# Side-chain changes in a minibinder against MxaD

The binder covers a stretch of β-sheet and adjoining loops on the MxaD protein from Beijerinckiaceae. One part of this surface is polar, with aspartates beside serine and threonine. Another offers aromatic rings and a proline, and arginines lie nearby.

Target sequence: MKMRSGRERTKTLASRGLGFCVALCVVQPSISSAHGAAPKKIEEKIDIAAKPEVVWGLIHDFAKISTWNPAVASSVPASDPDQGQERILTLAKGGKITDAQTDYDAKQMTYSYRRVDDDVKVFPVSFYSATITVTPTATGSGVDWIGRFYRGDTSNEPPPGLDDPDAIKAMTDFFDAGLKNLKTLAEKK

Starting binder, 89 residues: MSLEELYKQAEELIDELEKTNEEYKKVSAEGGDVSKPIKKMKKLLKKLAKKTRKNKAMGNIPSEQYRKLYDKAWYYESQYKINVKQAAQ

All structures and binding effects described here are computed, not measured in a laboratory.

The starting binder docks mainly through helix 4. Its Y66 and R67 meet target D103, while its W74, Y75, S78, Q79, K81 and I82 cover the patch around target P39, F127 and Y150. Each variant is made from the baseline, meaning the best design so far, and compared with it.

## 1. S63->L

S63->L is expected to strengthen the complex greatly. The serine, on helix 4, has no stable partner, whereas leucine lies against target D103 and D105. Leucine cannot pair with their charges, but it may usefully cover the carbon portions of their side chains. The binder also shifts, so the benefit need not be purely local. L63 enters the baseline.

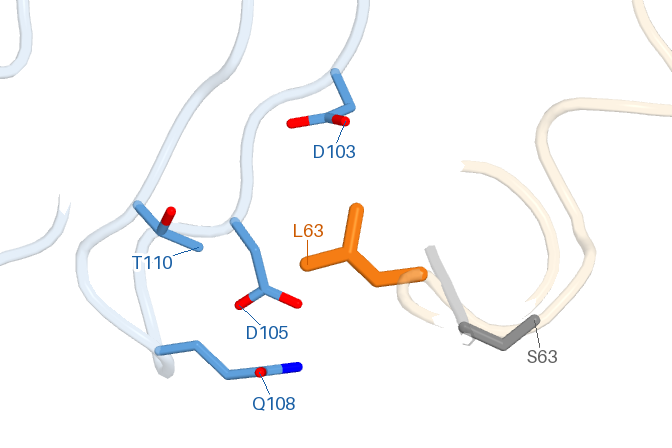
S63->L near target D103, D105, Q108 and T110, with the old binder overlaid on the new pose, the old side chain gray, the new one orange and target residues blue. These views use one predicted model apiece and draw its polar contacts as dashes; some don't hold up in repeat predictions, and the text doesn't count them.

## 2. L63->N and Q79->V

The binding prediction for L63->N with Q79->V is a large loss. Asparagine gives up leucine's packing against target D103 and D105. Further along helix 4, the valine side chain cannot replace glutamine's hydrogen bond to target Y150. Either loss could matter, and their effects cannot be separated here. The baseline stands.

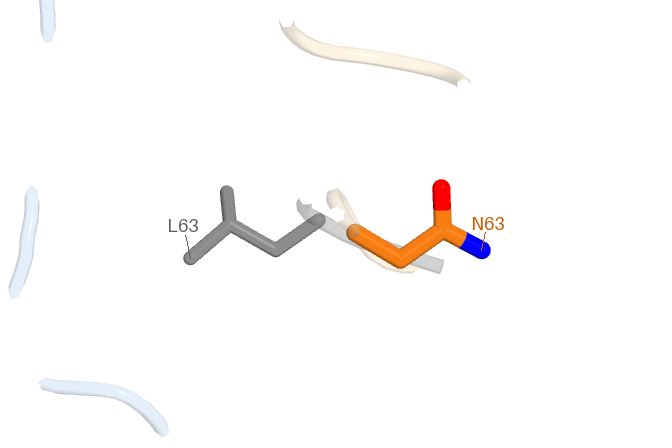
L63->N, with the old binder overlaid on the new pose and no target residue near enough to draw.

## 3. G59->K and Y66->R

Introduced into the baseline, G59->K and Y66->R produce a predicted gain in binding. Position 59, on helix 3, has no lasting target contact before or after. At 66, tyrosine's hydrogen bond to the backbone of target T102 gives way to salt bridges with target D103 and D105. As the pose adjusts, binder L63 moves from those aspartates to target Q108.

A positive charge beside two carboxylates is a plausible explanation, but replacing glycine could also steady helix 3, so neither change can take sole credit. Both are carried forward.

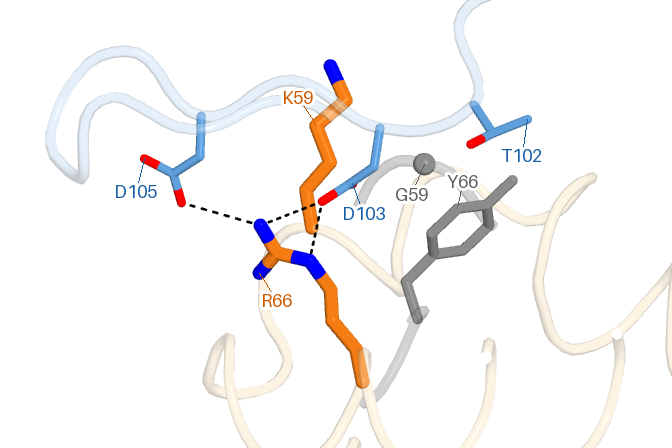
Y66->R and G59->K, with target T102, D103 and D105.

## 4. K26->R

With K26->R, binding is expected to stay about level with the baseline. This helix 1 position keeps its positive charge, and neither side chain engages the target steadily. K26 stays.

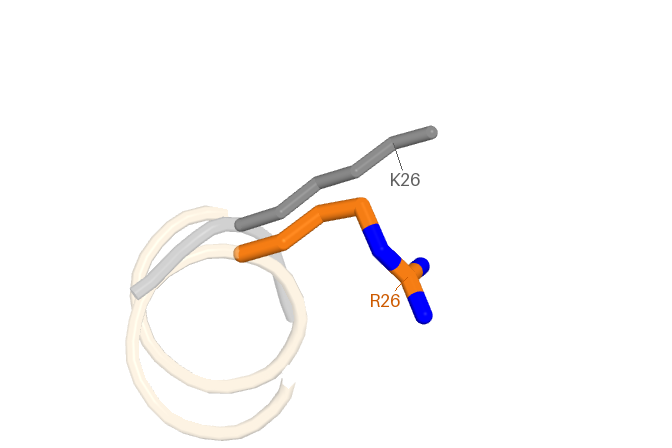
K26->R, with no target residue near enough to draw.

## 5. R67->M

Predicted affinity after R67->M is reduced. In the baseline, this helix 4 arginine rests on target T110 and hydrogen-bonds to T110 and T133. Methionine only leans against target D103. It has much of arginine's reach but lacks its charge and hydrogen-bond donors, which this polar part of the sheet appears to favor. R67 is retained.

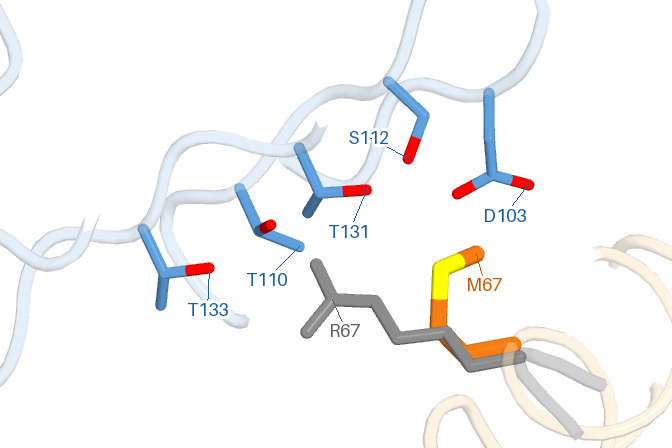
R67->M, with target D103, T110, S112, T131 and T133.

## 6. Y75->I

Y75->I is expected to weaken the complex. The helix 4 tyrosine sits against target P39, while isoleucine finds no consistent contact. Aromatic rings often stack well on proline, and the shorter, branched side chain probably cannot span the gap. The baseline keeps Y75.

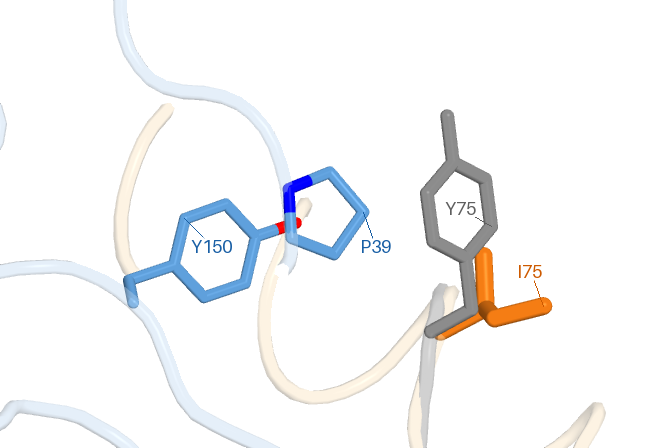
Y75->I, with target P39 and Y150.

## 7. W74->V

The computed result for W74->V is a loss of binding. From the middle of helix 4, tryptophan spreads over target P39, S129, R148, F149 and Y150 and hydrogen-bonds to the backbone of F127. Valine merely grazes target R114, F127 and S129.

The binder also shifts, and its R66 loses the salt bridges to target D103 and D105. This suggests that the large indole ring helps position the helix as well as covering surface. W74 stays.

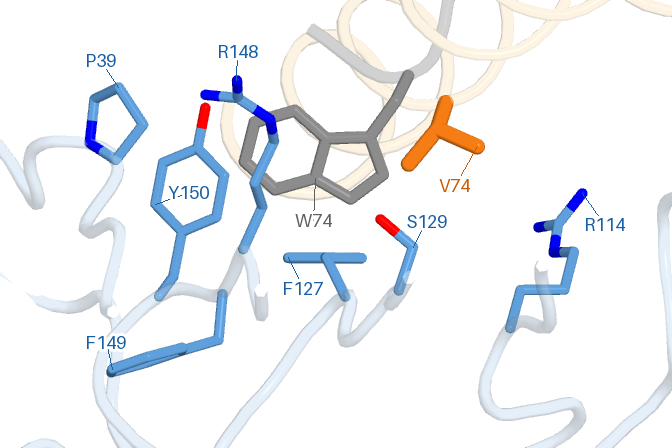
W74->V, with target P39, R114, F127, S129, R148, F149 and Y150.

## 8. Q79->E

Placed in the baseline, Q79->E produces a gain in modelled binding. Glutamate keeps glutamine's hydrogen bond to target Y150 and adds one to target H35, in a loop. The two side chains are nearly the same shape, but both terminal oxygens of glutamate accept hydrogen bonds, which may suit a site between tyrosine and histidine donors. E79 joins the baseline.

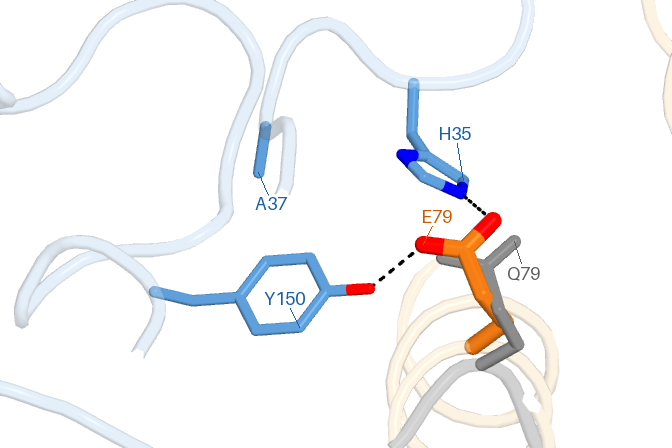
Q79->E, with target H35, A37 and Y150.

## 9. E79->F

Once E79->F is made, binding is expected to fall far below the baseline. The hydrogen bonds to target H35 and Y150 disappear, the new ring only brushes Y150, and the pose moves. Although both target residues are aromatic, it seems to be their polar groups that matter to this position. E79 is kept.

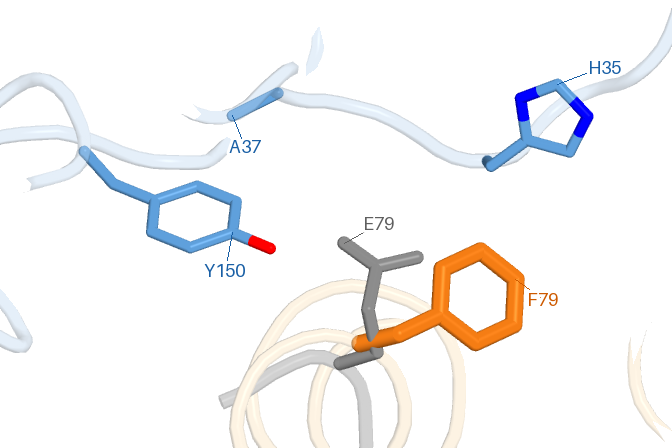
E79->F, with target H35, A37 and Y150.

## 10. R66->Y and W74->V

Predicted affinity after R66->Y with W74->V is sharply reduced. In the current baseline, R66 only skims target D103, while W74 has broad packing and its hydrogen bond to the target F127 backbone. The variant cannot be placed reliably on the target, so there are no new contacts to interpret. W74->V was unfavorable alone in an earlier baseline and probably contributes, but the share due to R66->Y is unknown. Neither is adopted.

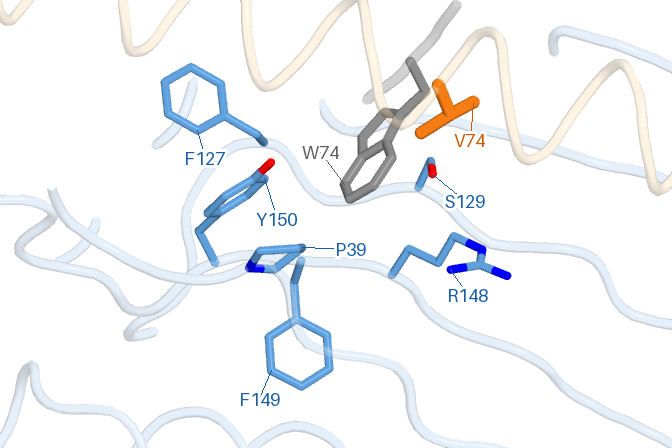
W74->V, with target P39, F127, S129, R148, F149 and Y150.

## 11. D71->N and I82->F

Together, D71->N and I82->F are expected to weaken the complex greatly. Both lie on helix 4. Either residue at 71 makes only glancing contact with target R148, and either residue at 82 packs against target H35, F127, Y150 and T154. Elsewhere, binder R67 loses its salt bridge to target D103.

These contacts do not readily explain so large a loss. Removing a negative charge near an arginine, or crowding a ring into space suited to isoleucine, could each be costly. The baseline is unchanged.

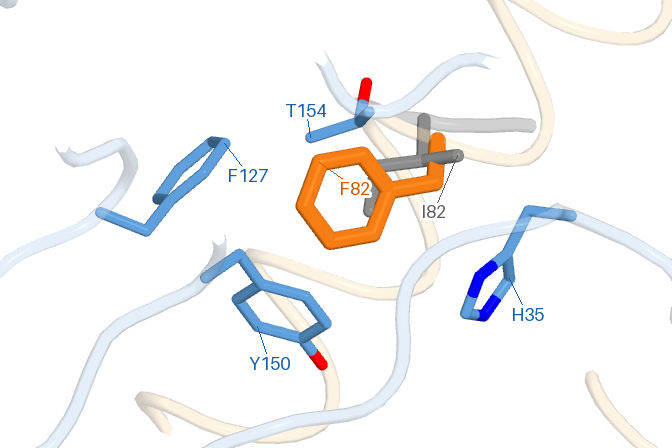
I82->F, with target H35, F127, Y150 and T154.

## 12. Y70->I

The binding prediction for Y70->I is essentially no change. Tyrosine has no persistent partner in this baseline, and isoleucine just reaches target R114, so this helix 4 position appears peripheral. Binder W74 loses some packing without an evident penalty, a reminder that not every modelled contact difference alters the outcome. Y70 remains.

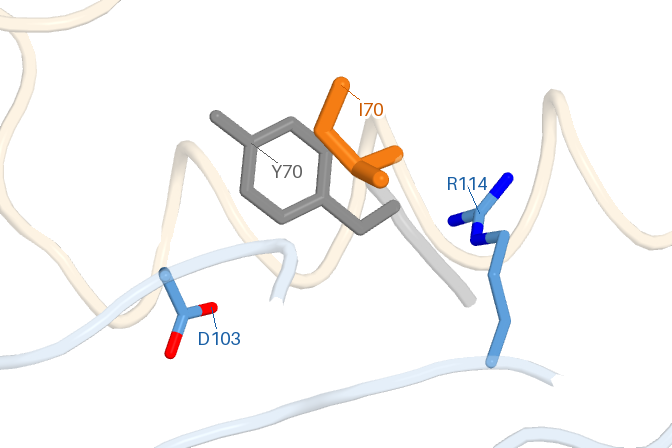
Y70->I, with target D103 and R114.

## 13. W74->H and S78->F

Introduced together, W74->H and S78->F produce a large predicted loss in binding. Histidine preserves the hydrogen bond to the target F127 backbone and packs against R114, F127 and S129, but no longer covers P39, R148, F149 or Y150. One helical turn away, phenylalanine meets target F127 and Y150, as serine did.

The binder shifts, separating its Y75 from target P39 and its I82 from target Y150 and T154. A smaller ring at 74, extra bulk at 78, or both may unseat the helix. Neither change is kept.

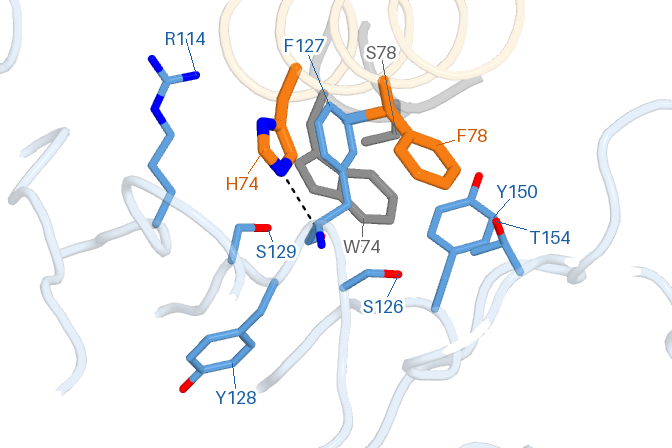
W74->H and S78->F, with target R114, S126, F127, Y128, S129, Y150 and T154.

## 14. K25->V

With K25->V in place, binding is expected to remain near the baseline. The helix 1 lysine touches target A34, while valine, in a shifted pose, touches neighboring S32 and S33. This looks like an even trade at the rim of the interface. K25 stays.

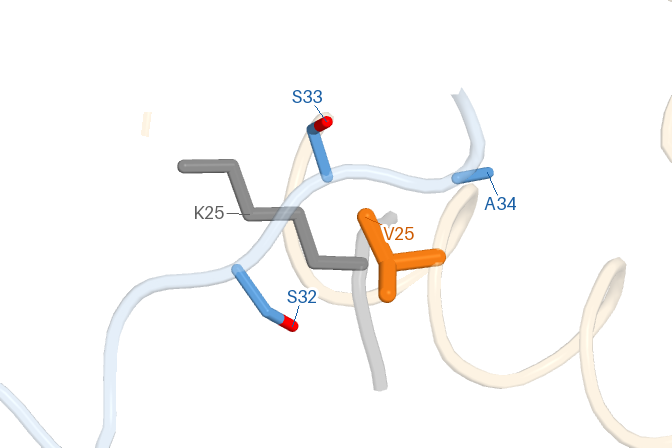
K25->V, with target S32, S33 and A34.

## 15. Q86->M

Computed affinity after Q86->M is about the same. Near the end of helix 4, methionine keeps glutamine's packing against target H35 but drops its hydrogen bond to the backbone of A34. Hydrogen bonds at an interface edge compete with water, which may be why this one seems dispensable. The baseline retains Q86.

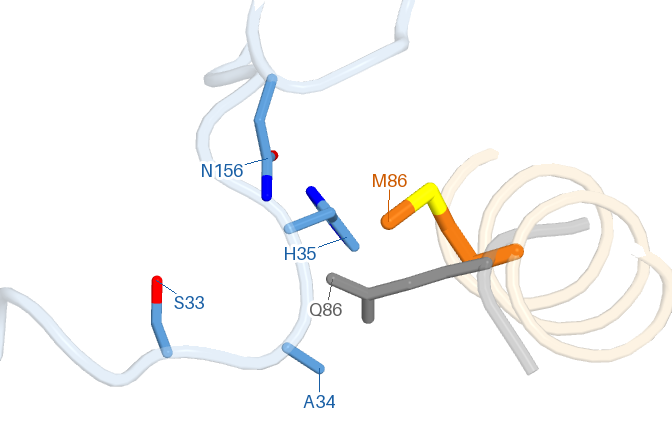
Q86->M, with target S33, A34, H35 and N156.

## 16. P62->S

P62->S is expected to leave the strength of the complex roughly unchanged. This position lies in the loop before helix 4. Its proline touches target D105 in the starting design but has no regular partner in the current baseline, and serine finds none either, though the pose moves. P62 is kept.

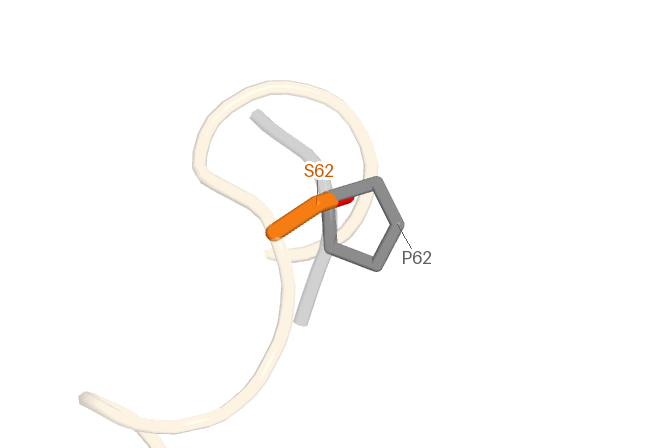
P62->S, with no target residue near enough to draw.

## 17. E11->W

The predicted effect of E11->W on binding is no appreciable change. The pose shifts, but neither residue at this helix 1 position holds a contact with the target. A large hydrophobic side chain presumably adds little without a surface to settle against. The change is not carried forward.

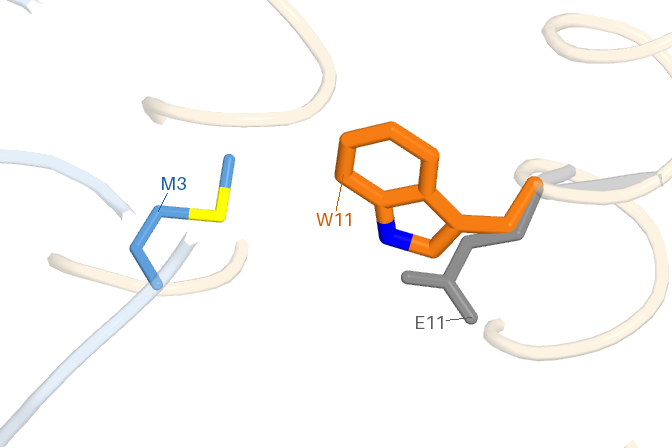
E11->W near target M3, with the old binder overlaid on the new pose.

## The best design

Variant 8 is the best overall. It carries G59->K, S63->L, Y66->R and Q79->E, ranks far above the start in predicted binding, and has a confidently modelled interface.

Final sequence: MSLEELYKQAEELIDELEKTNEEYKKVSAEGGDVSKPIKKMKKLLKKLAKKTRKNKAMKNIPLEQRRKLYDKAWYYESEYKINVKQAAQ

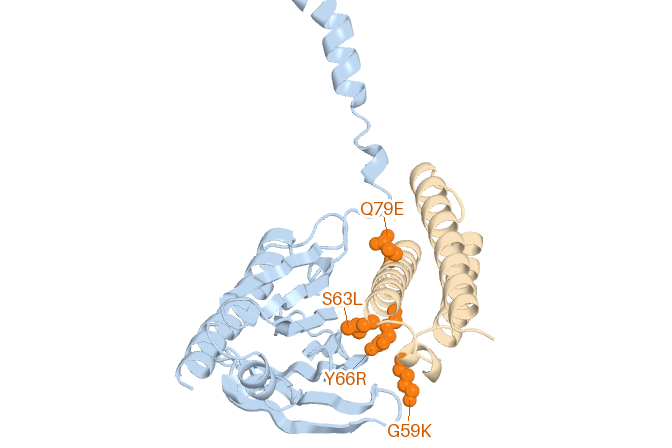
The whole final complex, with the target pale blue, the binder pale orange and side chains that differ from the start as orange spheres.

## What MxaD wants from a binder

The predictions favor a helix that matches both parts of the site. On the patch around target P39, F127 and Y150, they favor tryptophan at binder position 74 for broad packing and a backbone hydrogen bond, tyrosine at 75 to reach the proline, and glutamate at 79 to link target H35 and Y150. Binder S78 and I82 complete this face.

On the polar part, they favor leucine at binder position 63 and arginine at 67, which in the final model pairs with target D103 and hydrogen-bonds to T110 and S112. Binder K59 and R66 are supported only as a pair, and the salt bridges of R66 do not persist in the final model.

The predictions argue against valine at 74, isoleucine at 75, methionine at 67 and phenylalanine at 79. Phenylalanine at 78 or 82 also deserves caution, although each appears only alongside another change. The substitutions tried at binder positions 11, 25, 26, 62, 70 and 86 make little predicted difference.